# Designing a minibinder for a Wbl-type domain protein

Our target is the 4Fe-4S Wbl-type domain-containing protein from Corynebacterium hadale.

Here is its sequence: MMIDQALDLTWHTHAKCVRLSCPSMYDTPPGSGDKSLPVKFVRAVEACELCPVSSQCARQALAEQPIGVIMAGIPLPQGSWWAPSYRQTYSRALDRIAAGEPMHAVVVEELCAVRGRERCASIIARRALKIRRGAALLPTPIEEIEGGGNV

And here is our starting binder: DEVRLYAFLYHMSRKRAESKFFYARESKDPEERRQLLETARKKIEIVKKVLRKLESYKGTPYGDYVRKVVNPGDLEKLEREFERLVRKYLGE

The predicted pose of the binder on its target:
């Protein structure tokens, strides 16, 4: 049986998410508003860091704008990208990742560079380092990830 | 491996079709809605092809994994929503 070319299987076979084989781990975590965003950013970077095809994944996310999935380290929203700030921010992050920039740095710079997200940026940097050293493959439990500016 | 690829494609193709449903419901442009629903149709055909491949693994050691990743009724729900949107926006 042949899979039609719309699937573009040439790069998908190398994707980290396919190799780890837990599709539901790549659903964007539930929740809305600013309190849930730091958890989503950390989970998305941990899920996708070191994926060898993150550039292709980012390009596909820009082209198809899927809802409620993690792609290329970006936790795409459960609803539309309709809010202008989300659209600009998420598109810039995906463009940079598609161009080959490290996703953890892009997420910190584009999504965490606001007051109250400094701890999230620190956690992302630490988790990316652990993953690069092979120390952790599982997403951080939500209870251990807190938004806020105390640190 | 092949069964894990098809499981991922099954999940993601369904999410892509559902995304097109969402955008079709939001659109105010009849031609955009038509194009979105035609894209969703193509994604659903992919879901069907991938599901048939996944079901061929049920009699193998992968059977438990396939049952974990294929929820009963998911395709039927996806097709019902598609048919509803086609009737609402394209048929009449």
């Amino acid at each position: 049986m042949m899979i039609d070319q719309a699937l573009d299987l040439t790069w998908h076979t190398h994707a980290k998410c396919v190799r780890l084989s837990c599709p539901s781990m790549y659903d964007t975590p539930p929740g809305s508003g600013d309190k849930s965003l730091p958890v989503k950013f950390v989970r998305a970077v941990e899920a996708c860091e070191l994926c060898p095809v993150s550039s292709q994944c980012a390009r596909q996310a820009l082209a198809e704008q899927p809802i409620g999935v993690i792609m290329a380290g970006i936790p795409l929203p459960q609803g539309s990208w309709w809010a202008p700030s989300y659209r600009q921010t998420y598109s810039r992050a995906l463009d940079r990742i598609a161009a080959g920039e490290p996703m953890h740095a892009v997420v910190v710079e584009e999504l965490c560079a606001v007051r109250g997200r400094e701890r999230c940026a620190s956690i992302i940097a630490r988790r990316a380092l652990k993953i690069r050293r092979g120390a952790a493959l599982l997403p951080t439990p939500i209870e251990e990830i807190e938004g806020g500016g105390n640190v | 491996d092949e069964v894990r690829l098809y499981a991922f494609l099954y999940h993601m193709s369904r999410k892509r079709a559902e995304s097109k449903f969402f955008y079709a419901r939001e659109s105010k442009d009849p031609e955009e809605r038509r194009q979105l629903l035609e894209t969703a149709r193509k994604k659903i055909e992919i879901v069907k092809k991938v599901l048939r491949k996944l079901e061929s693994y049920k009699g193998t050691p992968y059977g438990d994994y396939v049952r974990k990743v294929v929820n009963p009724g998911d395709l039927e729900k996806l097709e019902r929503e598609f048919e509803r949107l086609v009737r609402k926006y394209l048929g009449e």

Every structure, and every verdict on whether a change helps, hurts or maintains binding, is computed rather than measured.

## L to N at position 5, E to L at position 26

Our first candidate ranks lower than the starting design. Both replacements sit in the binder's first helix, where L5 rests against target V18 and E26 only grazes target S80. The candidate cannot be placed reliably, so we have no new contacts to read. Polar asparagine may be a poor partner for valine, but either replacement could be responsible.

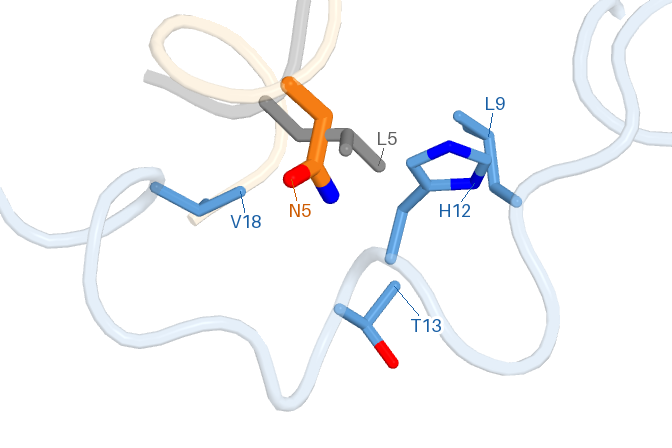
L to N at binder position 5 near target L9, T13 and V18, with the old side chain gray, the new one orange and target residues blue. Only one of the repeated predictions is pictured each time, with dashes for its possible hydrogen bonds; the text goes by what most predictions agree on, which may be fewer bonds.

## D to S at position 1, F to H at position 8, L to R at position 9

This candidate is expected to be a stronger binder, and it becomes the running best. Binder position 1 makes no lasting contact either way, and H8 keeps phenylalanine's contacts with target C17 and V18.

Now look at binder R9. It still lies against target L9, but adds a hydrogen bond to the backbone of target L7. Arginine offers a greasy stem with a polar tip, which may explain the gain, though we cannot credit it alone.

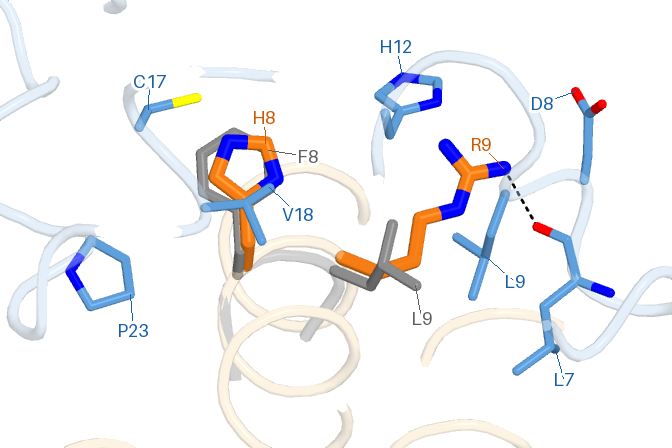
F to H at binder position 8 and L to R at position 9, near target L7, L9, C17 and V18.

## K to R at position 20, K to E at position 43

Together, these rank far lower than the running best. Both lysines engage target E64: binder K20 hydrogen-bonds to its backbone, and K43, on the second helix, forms a salt bridge. We get no dependable new structure, but putting an acid at position 43 plausibly turns attraction into repulsion.

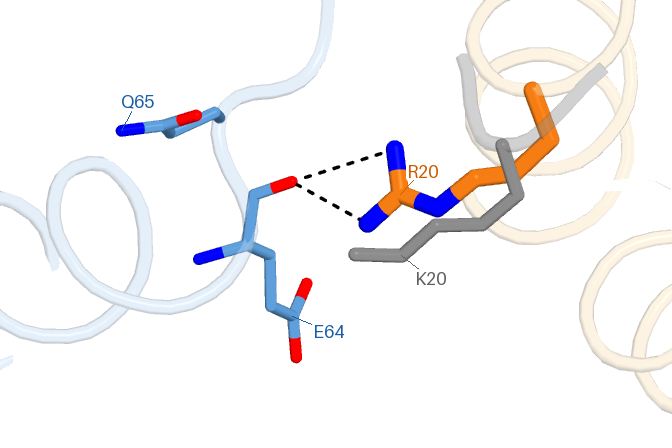
K to R at binder position 20, beside target E64 and Q65.

## M to D at position 12, K to N at position 15, S to L at position 19

Here we expect a much weaker binder. In the running best, M12 and K15 lean on target V69, while S19 touches target P66 and hydrogen-bonds to the I67 backbone. The candidate finds no convincing placement. Aspartate is costly to bury, asparagine has less reach than lysine, and leucine lacks serine's hydroxyl, so any of them could contribute.

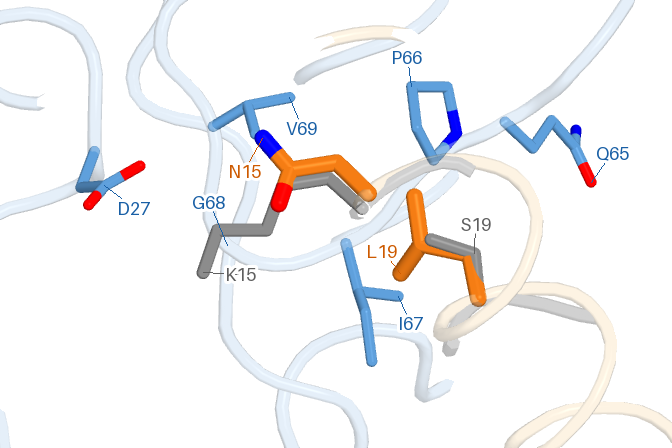
S to L at binder position 19 and K to N at position 15, overlaid on the earlier pose near target P66, I67 and V69.

## E to D at position 2, Y to R at position 65

This pair ranks far lower. Binder E2 only brushes target M2, while Y65, on the third helix, sits against target S21. Trading that ring for a flexible, charged side chain seems the likelier cause, though we have no trustworthy complex to check.

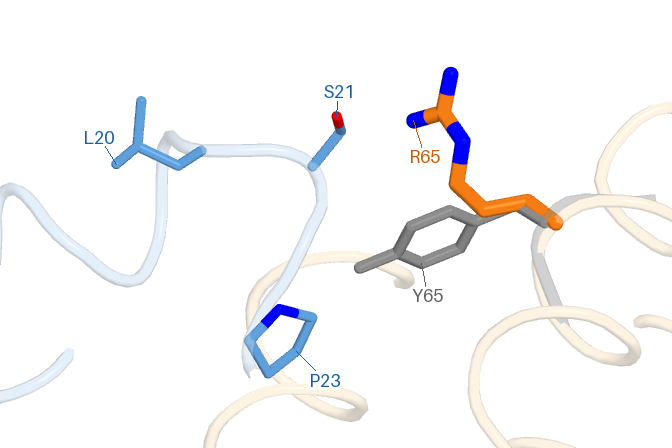
Y to R at binder position 65, overlaid on the earlier pose near target L20, S21 and P23.

## L to M at position 5, H to Y at position 8, Y to I at position 23

The prediction is a much weaker binder. Consider what is disturbed: binder L5 touches target L9, T13 and V18, binder H8 touches target C17 and V18, and binder Y23 hydrogen-bonds to the target's Q65 backbone. Tyrosine might crowd position 8, and isoleucine's side chain cannot hydrogen-bond. With the new arrangement uncertain, we cannot separate these effects.

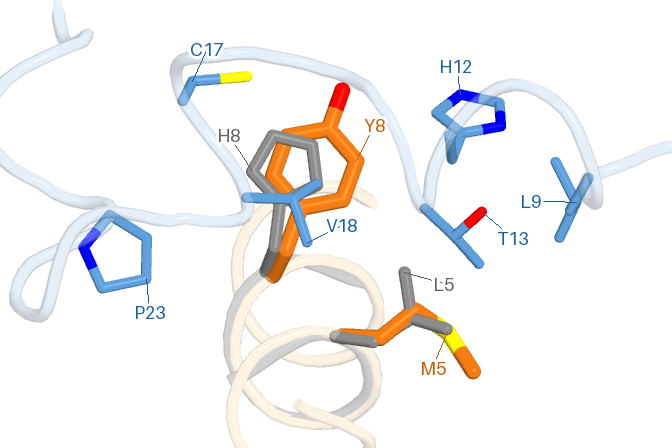
L to M at binder position 5 and H to Y at position 8, near target L9, T13, C17 and V18.

## K to E at position 15, Y to L at position 65

This candidate ranks far below the running best. Before the change, binder K15 contacts target V69 and binder Y65 contacts target S21; afterwards, no reliable fit emerges. Target D27 lies near position 15 and may repel a glutamate, though losing the tyrosine could matter too.

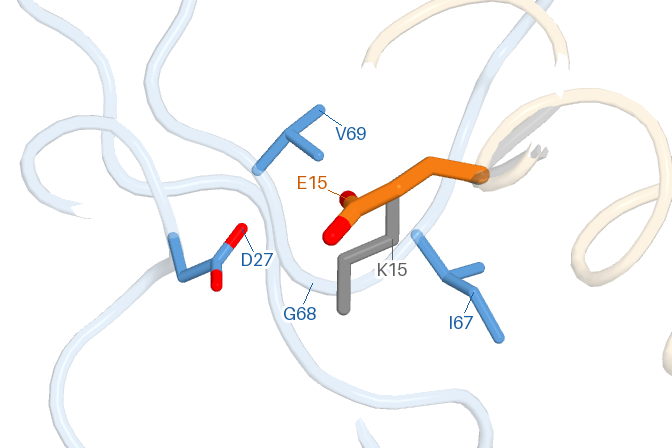
K to E at binder position 15, overlaid on the earlier pose near target D27 and V69.

## R to F at position 16, K to R at position 20

This one ranks higher, and we carry both replacements forward. Binder R16 has a hydrogen bond to target Q60 and a salt bridge to E64. Phenylalanine gives those up and settles against target Q60, E64, P66 and M71. Meanwhile, binder R20 keeps lysine's bond to the target's E64 backbone and takes over the salt bridge.

So the pair appears to divide the work, with a ring covering a partly nonpolar patch and a charge one turn away meeting the acid. It also makes E43 the likelier culprit in our earlier candidate containing R20.

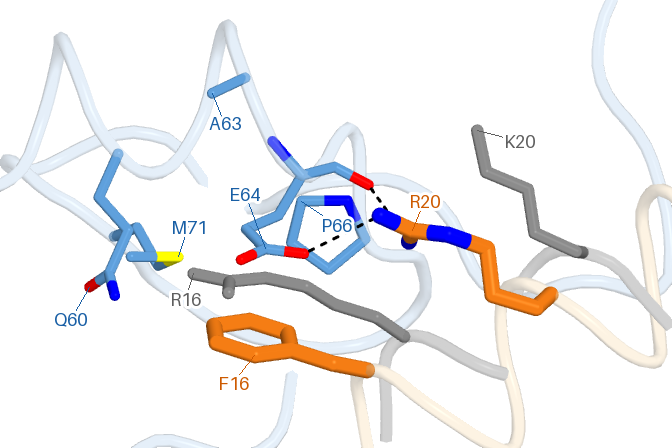
R to F at binder position 16 and K to R at position 20, near target Q60, E64, P66 and M71.

## F to R at position 16, E to K at position 26

We now get a candidate expected to be a far weaker binder. Binder R16 regains its salt bridge to target E64 and still touches P66 and M71, but the Q60 contact goes. Binder position 26 loses a faint touch on target W82. Elsewhere, hydrogen bonds to target H12 and the I67 backbone disappear. This suggests the ring suits position 16 better than a charge, although K26 may share the blame.

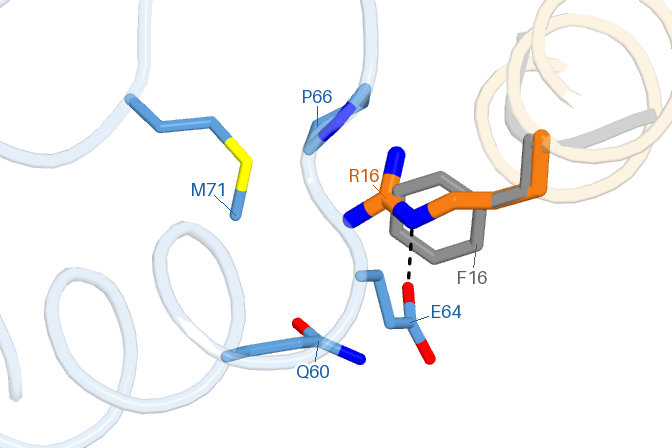
F to R at binder position 16, among target Q60, E64, P66 and M71.

## Y to T at position 6, R to E at position 20, I to V at position 46

These replacements rank lower. Binder position 6 loses a marginal contact with target L9, and position 46 switches from target A6 to I3. The clearest clue is at binder position 20, where the salt bridge and backbone bond to target E64 give way to two neighbouring negative charges. That repulsion probably contributes.

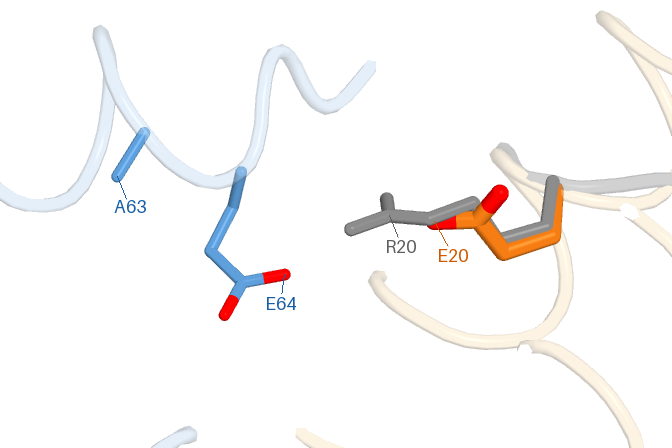
R to E at binder position 20, beside target A63 and E64.

## S to L at position 13, Y to R at position 23

Expected to be a stronger binder, this candidate takes over as the running best. Where binder S13 has no steady partner, leucine reaches target L7, a natural hydrophobic match. Binder R23 trades tyrosine's packing and backbone bond at target Q65 for hydrogen bonds to Q65 itself and the E64 backbone, and it lies against target W82.

The whole binder also shifts. Its H8 gains bonds to the backbones of target C17 and S21, while its R4 lets go of S21. The benefit may therefore be spread across the interface.

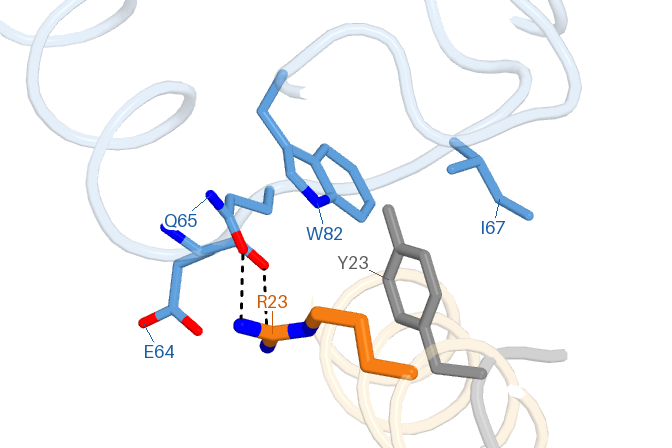
Y to R at binder position 23, near target E64, Q65 and W82.

## S to Y at position 19, R to K at position 20

This candidate ranks far lower. Small binder S19 hydrogen-bonds to the backbones of target E64 and Q65. Tyrosine instead bonds to target Q65 and W82 and also touches P66 and I67, which sounds attractive.

But watch the neighbours. Binder K20 loses the salt bridge to target E64, binder F22 and R23 leave target W82, and R23 drops its bond to target Q65. The bulky ring may be gaining contacts at their expense.

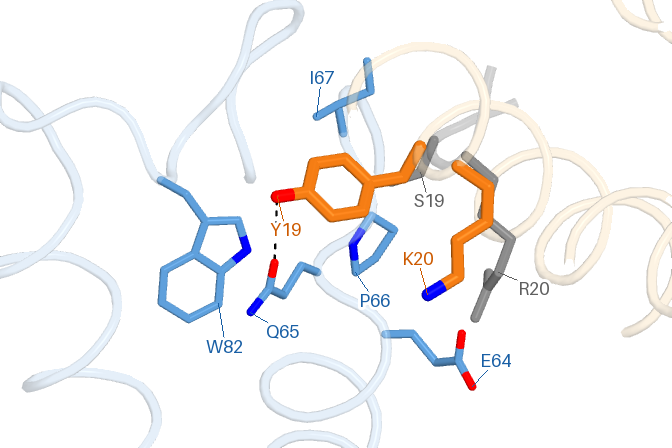
S to Y at binder position 19 and R to K at position 20, near target E64, Q65 and W82.

## V to I at position 69, R to E at position 84

The ranking is essentially unchanged, so we keep the running best. Binder V69, on the third helix, rests on target P23, which isoleucine only skims. Position 84, on the fourth helix, has no lasting target contact in either form. Both replacements appear tolerated.

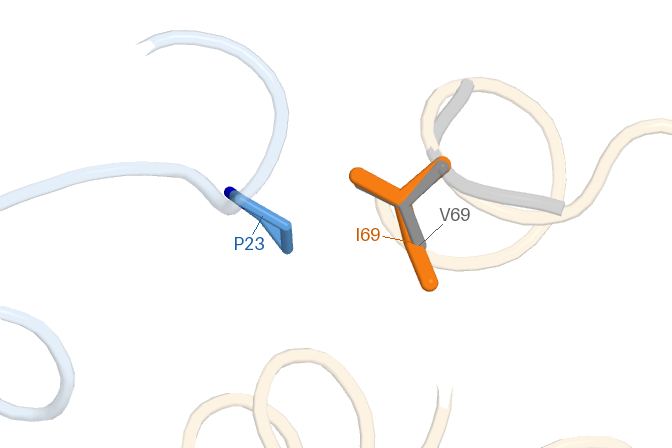
V to I at binder position 69, beside target P23.

## E to Q at position 18, R to E at position 25, V to I at position 69

This combination is expected to be a weaker binder. Binder I69 again just skims target P23, positions 18 and 25 make no steady contact before or after, and binder E26 gains a contact with target W82. Since I69 appears tolerated in the previous candidate, suspicion falls on the other two replacements, but the contacts do not explain the loss.

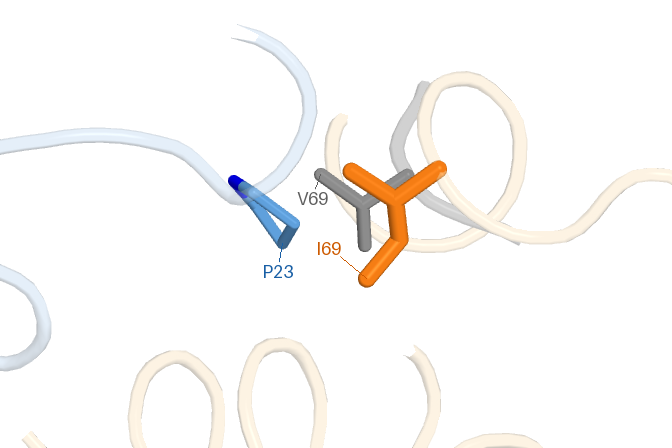
V to I at binder position 69 in this candidate, with target P23.

## H to T at position 8, L to F at position 13

The result ranks lower. Binder H8 nestles among target C17, V18, C22, P23 and Y26, bonding to the C17 and S21 backbones. Threonine keeps only the V18 contact. Binder F13 touches target L9 in place of L7, and binder E26 loses a hydrogen bond to target S80. An underfilled site at position 8 is a reasonable explanation, though phenylalanine may add to the cost.

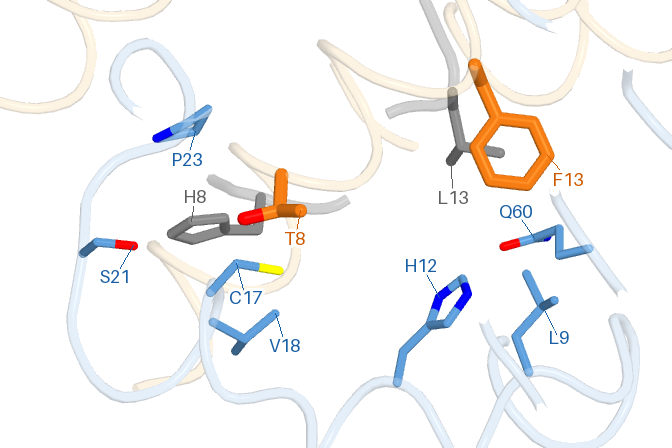
H to T at binder position 8 and L to F at position 13, near target L9, C17, V18 and S21.

## K to S at position 15, R to K at position 20

We expect a weaker binder from this pair. Binder S15 bonds to the target's I67 backbone and touches V69, but gives up lysine's salt bridge to target D27. Binder K20 keeps the bridge to target E64 and adds a backbone bond, so the missing charge at position 15 looks the likelier cause.

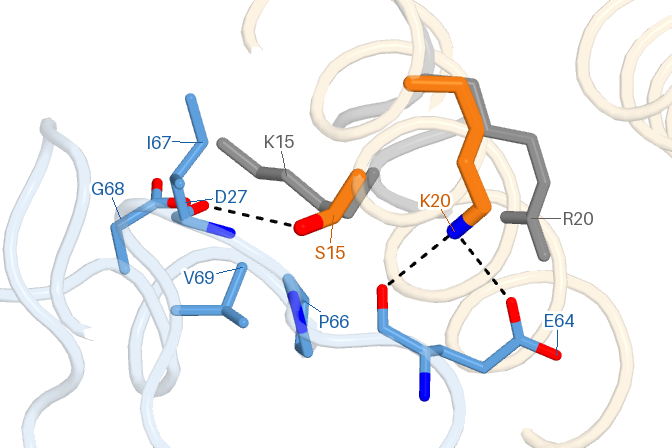
K to S at binder position 15 and R to K at position 20, near target D27, E64, I67 and V69.

## The replacements we keep

Our overall best is the candidate that introduces L13 and R23, and it ranks far higher than the start. It also carries S1, H8, R9, F16 and R20, and its interface is predicted with confidence.

Here is its sequence: SEVRLYAHRYHMLRKFAESRFFRARESKDPEERRQLLETARKKIEIVKKVLRKLESYKGTPYGDYVRKVVNPGDLEKLEREFERLVRKYLGE

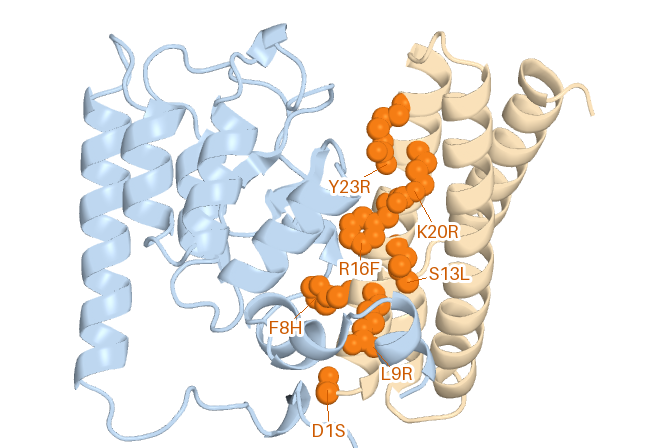
The whole final complex, with the target pale blue, the binder pale orange and side chains that differ from the start as orange spheres.

So what does this target want? Remembering that our replacements always come in groups, we can say the predictions favor an interface carried mainly by the binder's first helix. They favor nonpolar side chains at positions 5, 12 and 13, against target V18, L9 and L7 respectively. They favor aromatic rings at 16, against target P66 and M71, and at 22, against target I67 and W82. Histidine at 8 both packs and hydrogen-bonds, while a small serine at 19 reaches the target's backbone.

Around these, the predictions favor positive charges: binder R9 for target D4, binder K15 for target D27, and binder R20 and K43 for target E64, with binder R23 reaching target Q65 and W82. They disfavor candidates with acids at binder positions 12, 15, 20 or 43, bulk at 19, threonine or tyrosine at 8, or the loss of Y65.